# A nanobody on the loops and helix of a bacterial HIT domain

The surface covered by this binder was made of several loops and the side of a helix on a bacterial HIT domain-containing protein. Charged side chains lay among hydrophobic ones there, and the loops offered backbone groups for hydrogen bonding. The binder was a nanobody of 113 residues. All structures and changes in binding described here were computed, and none was measured.

Target sequence: MKSDPKECLYCQNNETLHNLMIEFAELSVSRVFLFKEQTYRGRCLVAYKDHANDLNELSDEDRNAFMEDVTRVTRAMQKAFNPEKINYGAYSDKLSHLHFHLAPKYVDGPDYGGTFQMNPGKVYLTDAEYQELIEAVKKEL

Starting nanobody: EVQLVESGGGVVQPGGSLRLSCVASRITKIPAFMAWYRQTPGNQRDWLATIYLSGVAFYADSVKGRFTVSRDNAKNTVYLQMNSLRPEDTALYYCRDSFRNYWGQGTLVTVSS

Numbering runs sequentially along each chain and follows no antibody scheme. In the starting model, the binder's Tyr37, Trp47, Thr50, Arg96 and Ser98 gathered around target Asp108. Binder Lys29 and Arg100 formed salt bridges with Glu132 on the target's helix, while binder Phe33, Tyr52, Phe58 and Phe99 laid aromatic rings against the surface. Every replacement was made in the nanobody, each time building on the best design so far.

## Side chains of CDR2 and CDR3

The first design carried p.Tyr52His, and predicted binding weakened relative to the starting nanobody. In CDR2, Tyr52 had rested against target Thr39 and Val123 and hydrogen-bonded to the Thr39 backbone. With histidine, the complex could not be modelled with confidence. The shorter ring may have been unable to make the same bond. Tyrosine stayed.

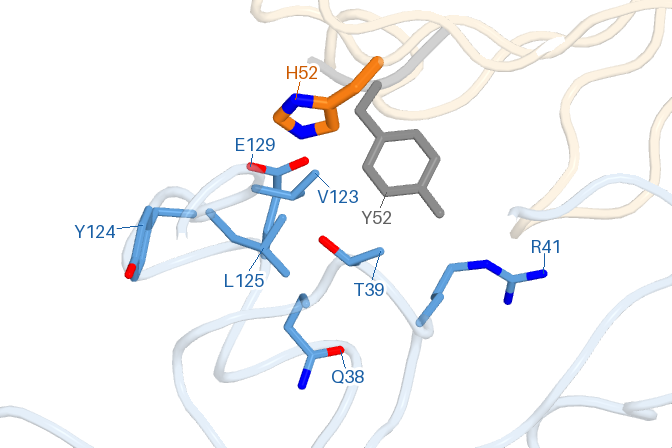
The p.Tyr52His site near target Thr39 and Val123, with the old side chain in gray, the new one in orange and target residues in blue. Only one of the repeated predictions is pictured each time, with dashes for its possible hydrogen bonds; the description keeps to bonds found in a majority of the models.

Predicted binding after p.Arg100Asp was far worse than that of the starting design, and no reliable arrangement of the complex emerged. The replacement swapped the CDR3 arginine paired with target Glu132 for another acid, plausibly turning attraction into repulsion. It was dropped.

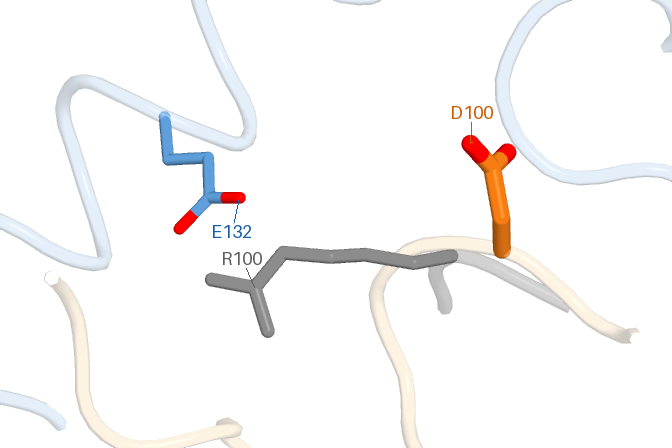
The p.Arg100Asp variant laid onto the earlier design's pose, beside target Glu132.

## CDR1 and the aromatic contacts

With p.Phe33Tyr, computed affinity increased over the starting design. Phe33, in CDR1, had touched target Arg41 and Leu125, whereas tyrosine kept only Arg41. The gains came elsewhere: binder Ala35 met target Asp108, Trp47 hydrogen-bonded to that residue's backbone, and Val56 reached target Lys122, although binder Phe99 lost target Ala136. The new hydroxyl had no evident partner, so the benefit may have come from a small resettling of the interface. This became the best design so far.

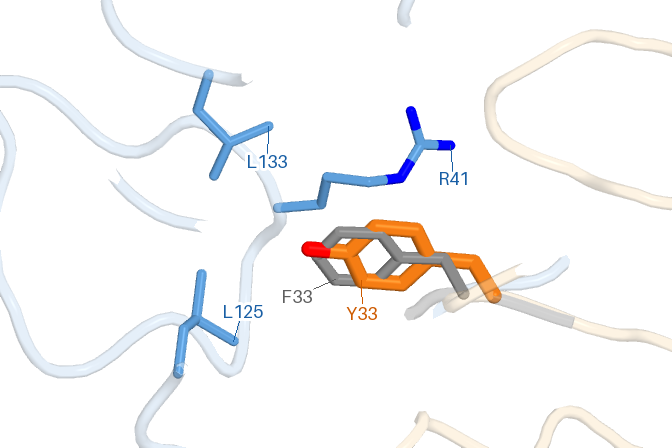
The p.Phe33Tyr site with target Arg41, Leu125 and Leu133.

Next came p.Tyr52Trp, which sharply weakened predicted binding relative to that design. Tryptophan offered a larger ring to target Thr39 and Val123 but lacked the tyrosine hydroxyl, and the model found no dependable placement for the binder. In these surroundings, extra ring area apparently did not compensate, and Tyr52 remained.

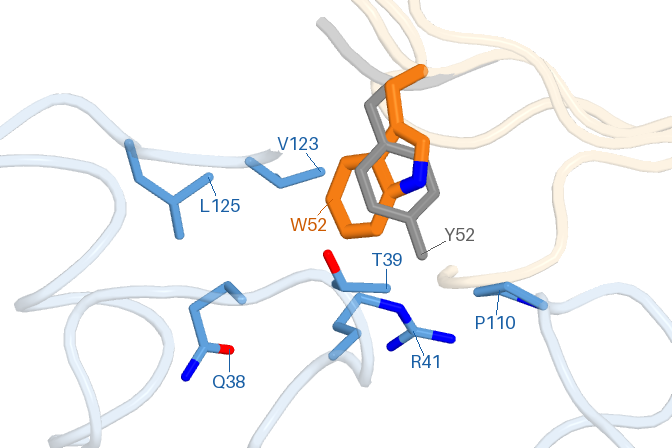
The p.Tyr52Trp site among target Thr39, Pro110 and Val123.

Modelled binding after p.Lys29Gly was much worse than that of the best design so far, with the binder's position left uncertain. Glycine removed the salt bridge from CDR1 to target Glu132 and would also loosen the backbone. Either could have mattered at this stage, so lysine was retained.

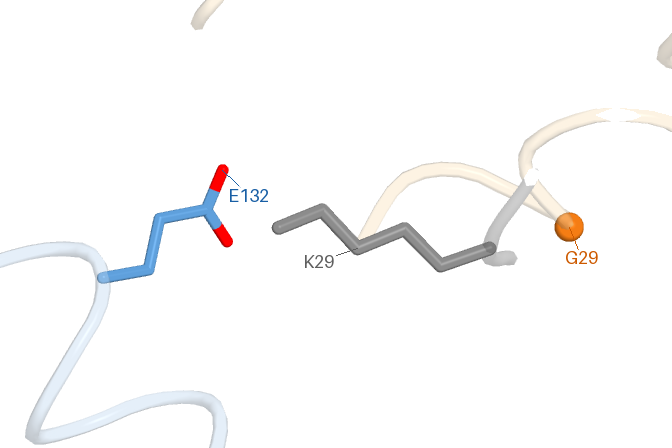
The p.Lys29Gly variant laid onto the earlier design's pose, near target Glu132.

For p.Tyr33Asn with p.Ala35Leu, expected affinity fell far below the best design so far, and the model gave no trustworthy complex. Asparagine took away the ring lying on target Arg41, while leucine added bulk where alanine had met target Asp108. Lost packing and crowding were both plausible, but could not be separated. Neither replacement was kept.

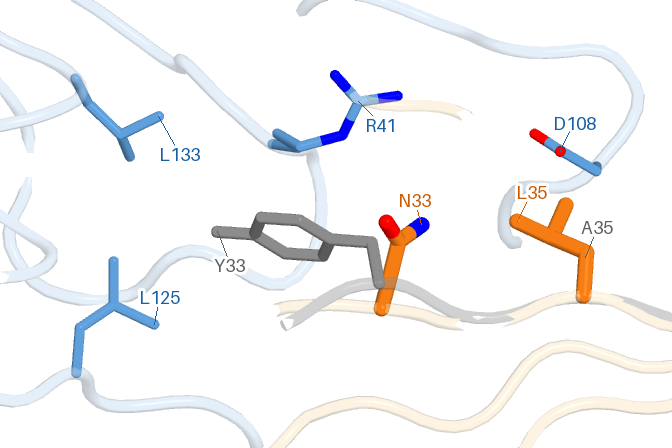
The p.Tyr33Asn and p.Ala35Leu variant laid onto the earlier design's pose, with target Arg41 and Asp108.

## CDR2 and CDR3 across the loops and helix

A design combining p.Tyr52Trp, p.Leu53Arg and p.Arg100His improved predicted binding over the best design so far. The binder shifted on the target. Trp52 gave up the backbone hydrogen bond but spread across target Thr39, Pro110, Lys122 and Val123. Arg53 formed a salt bridge with target Glu129, an acid that leucine had merely leaned against. His100 hydrogen-bonded to target Glu132, where Arg100 had by then lost steady contact.

Binder Tyr33 also gained target Val123 and a hydrogen bond to the Gln38 backbone, and Phe58 reached target Gly109. Binder Trp47 lost its backbone bond, and Val56 lost its contacts. Tryptophan had fared badly alone, so its fit probably depended on the accompanying replacements and the new pose. All three were carried forward.

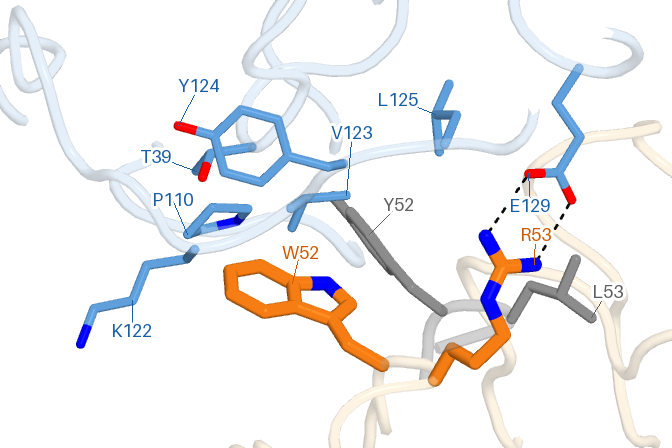
The p.Tyr52Trp and p.Leu53Arg sites with target Thr39, Pro110, Lys122, Val123 and Glu129.

Predicted binding after p.Ser54Asn and p.Val56Asn was better again. Ser54 had only grazed target Lys122, whereas the longer Asn54 hydrogen-bonded to its backbone. Asn56 brushed the same lysine, where valine had made no lasting contact. The new bond was a likely contributor, though neither replacement was tested alone. Both entered the best design so far.

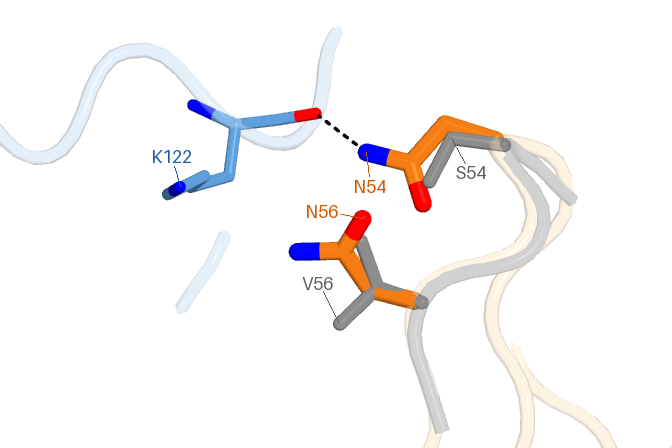
The p.Ser54Asn and p.Val56Asn sites beside target Lys122.

With p.Phe58Trp and p.Phe99Tyr, computed affinity decreased greatly against that design. Phe58 had covered target Asp108, Gly109 and Pro110, but tryptophan held only Pro110. Phe99 had lain along target Glu129, Glu132 and Leu133, while tyrosine met Arg41 instead. Binder Ala35 and Trp52 also lost contacts, and a restored salt bridge from binder Lys29 to target Glu132 was not enough. The larger side chains seemed to fit less closely, and both phenylalanines stayed.

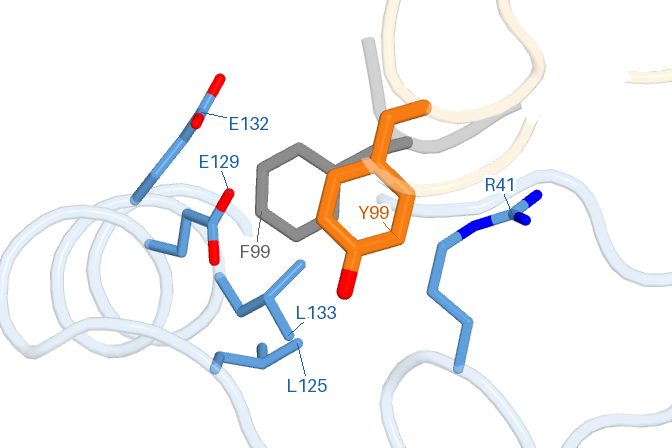
The p.Phe99Tyr site with target Arg41, Glu129, Glu132 and Leu133.

## CDR1 beside the target's helix

The pair p.Lys29Gly and p.Ile30Pro improved predicted binding over the best design so far. By now Lys29 merely rested on target Thr126, so glycine no longer cost a salt bridge as it had earlier. Gly29 made no steady contact, Pro30 lightly touched target Glu129 where isoleucine had held nothing, and binder Phe99 added target Arg41. These modest changes did not fully explain the gain, but glycine and proline together may have favored a useful loop shape. Both were kept.

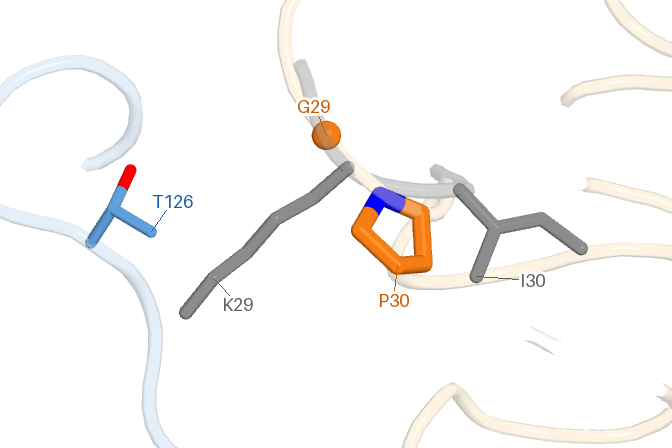
The p.Lys29Gly and p.Ile30Pro sites near target Thr126.

Modelled binding after p.Ala32His and p.Asn56Phe was worse than that of this new best design so far. Ala32 had only skimmed target Leu125 and Glu129. Histidine settled against target Val123 and Leu125, while binder Tyr33 lost Val123, suggesting competition between the neighbors. Phe56, like asparagine, scarcely reached target Lys122. The pair was discarded.

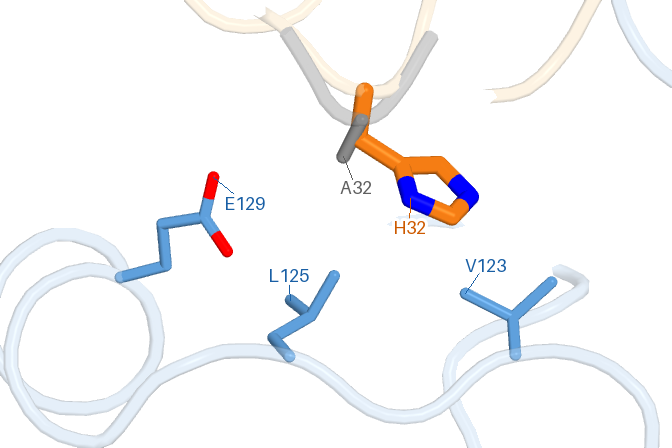
The p.Ala32His site with target Val123, Leu125 and Glu129.

## The rings facing the target's loops

For p.Tyr33Leu with p.Trp52Leu, expected affinity dropped far below the best design so far, and no convincing complex was modelled. Tyr33 had bonded to the target's Gln38 backbone and covered Arg41, Val123 and Leu125, while Trp52 had spanned several target loops. Leucine is hydrophobic but offers neither a broad flat face nor a hydrogen-bonding side chain, which may explain the result. Both rings remained.

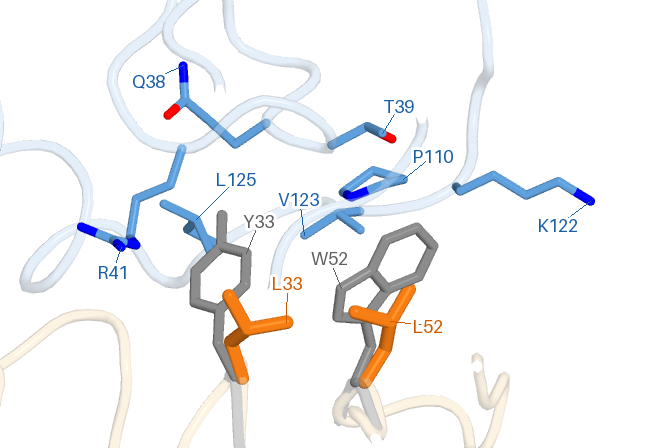
The p.Tyr33Leu and p.Trp52Leu variant laid onto the earlier design's pose, with target Gln38, Thr39, Arg41 and Val123.

On its own, p.Phe58Leu greatly weakened predicted binding relative to the best design so far. Leucine still touched target Gly109 and Pro110 but lost Asp108, and binder Trp52 came away from target Thr39 and Lys122. Phe58 was retained: it apparently both covered this loop and helped seat Trp52, a job that the larger tryptophan had also seemed to do poorly.

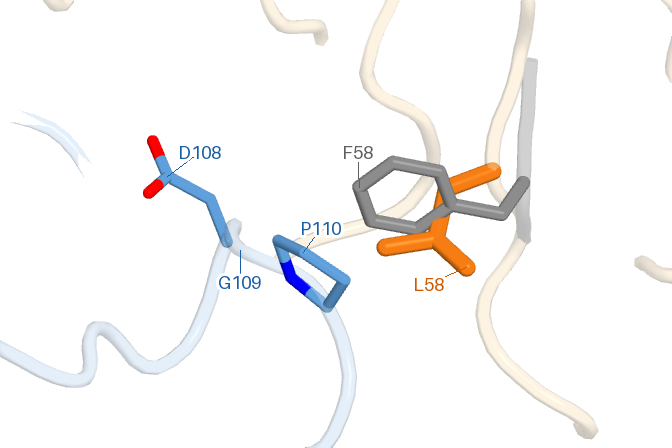
The p.Phe58Leu site against target Asp108, Gly109 and Pro110.

## CDR1 near target Leu125

Computed binding after p.Ala32Phe was far worse than that of the best design so far. The ring pressed on target Leu125, which alanine had only brushed, but the binder shifted. Its Tyr33 lost the hydrogen bond to target Gln38 along with its contacts to Val123 and Leu125. As with histidine, added bulk appeared to come at the neighbor's expense, so alanine stayed.

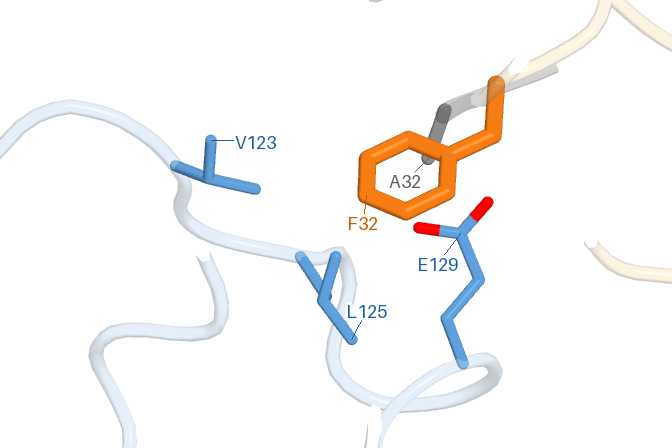
The p.Ala32Phe site with target Val123, Leu125 and Glu129.

With p.Ala32Lys, predicted affinity also decreased steeply against the best design so far. A lysine might have paired with nearby target Glu129, but no credible binding arrangement was found, and it was dropped. The results with histidine, phenylalanine and lysine together suggested that this position had little spare room.

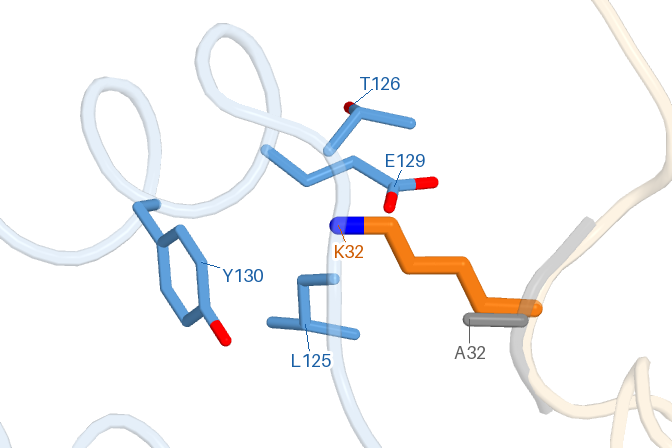
The p.Ala32Lys variant laid onto the earlier design's pose, near target Leu125 and Glu129.

## Around target Arg41, Asp108 and Glu129

The combination of p.Pro30Ile, p.Tyr33Leu and p.Phe99Asn severely weakened predicted binding relative to the best design so far, leaving the pose unresolved. It removed the proline near target Glu129 and both rings that lay on target Arg41, including the one extending to Leu133 on the helix. Lost aromatic packing was a reasonable explanation, though no single replacement could be blamed. None was kept.

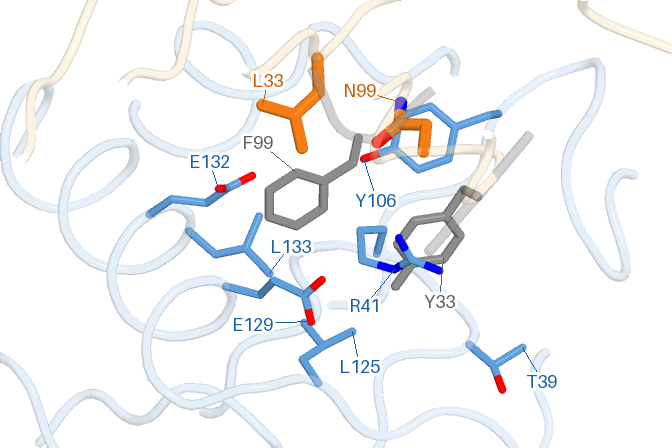
The p.Phe99Asn and p.Tyr33Leu sites with target Arg41, Leu125, Glu132 and Leu133.

Modelled binding after p.Ala35Ile was much worse than that of the best design so far. Although larger, isoleucine made only glancing contact with target Asp108, against which alanine had sat. Binder Tyr37 lost its packing on that aspartate, and Ser98 lost a backbone hydrogen bond to target Arg41. Even relief of the like-charge proximity between binder Arg96 and target Arg41 did not compensate. The branched side chain probably crowded the site, and Ala35 remained.

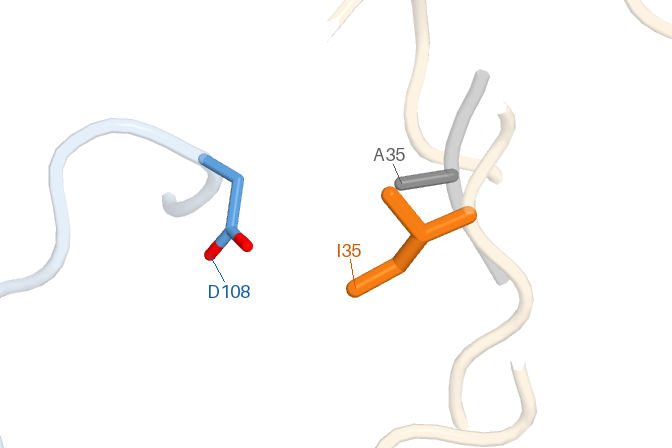
The p.Ala35Ile site beside target Asp108.

For p.Arg53Ser with p.Phe99Ile, expected affinity fell well below the best design so far, and the complex could not be placed reliably. Serine could not reproduce the salt bridge to target Glu129, and isoleucine lacked the ring that had stretched from target Arg41 to the helix. Either loss could have undermined the grip there. Neither replacement was adopted.

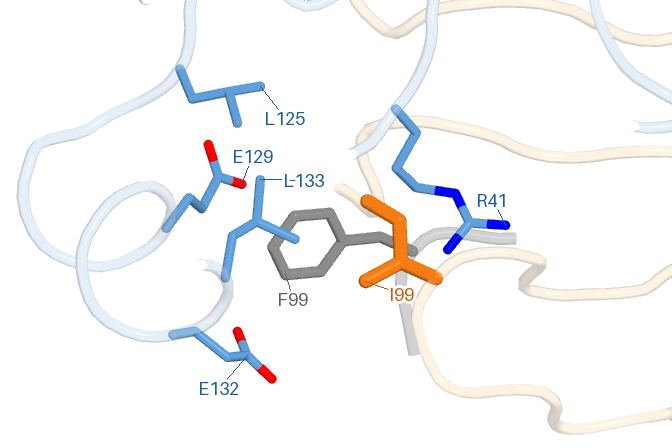
The p.Phe99Ile site with target Arg41, Glu129, Glu132 and Leu133.

## The whole interface

The best design overall was the one that added p.Lys29Gly and p.Ile30Pro to the previously retained p.Phe33Tyr, p.Tyr52Trp, p.Leu53Arg, p.Ser54Asn, p.Val56Asn and p.Arg100His. Its interface was modelled with confidence, and its predicted binding was far better than that of the starting nanobody.

Final nanobody: EVQLVESGGGVVQPGGSLRLSCVASRITGPPAYMAWYRQTPGNQRDWLATIWRNGNAFYADSVKGRFTVSRDNAKNTVYLQMNSLRPEDTALYYCRDSFHNYWGQGTLVTVSS

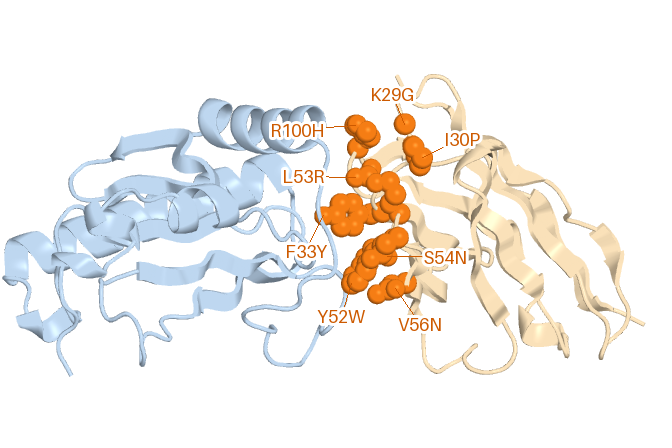
The whole final complex, with the target in pale blue, the binder in pale orange and side chains that differ from the start as orange spheres.

## What this target wants from a binder

The predictions favored broad aromatic faces at the binder's main packing positions: Tyr33 against target Arg41, Val123 and Leu125, Trp52 across the loops, Phe58 on target Asp108 through Pro110, and Phe99 between target Arg41 and the helix. Designs that traded these rings for non-aromatic side chains all had much weaker predicted binding, although only position 58 was tested that way alone.

Polar partners completed the modelled interface. Target Asp108 kept hydrogen bonds from binder Tyr37, Thr50 and Ser98 and a salt bridge from Arg96, none of which was varied. The helix's acids suited positive or hydrogen-bonding side chains, with binder Arg53 at Glu129 and His100 at Glu132, while binder Asn54 reached the target's Lys122 backbone.

The predictions argued against an acid at binder position 100 and against anything bulky in place of Ala32 or Ala35. They also favored judging replacements in context, since Trp52 and Gly29 each fared badly alone and were kept only alongside other changes.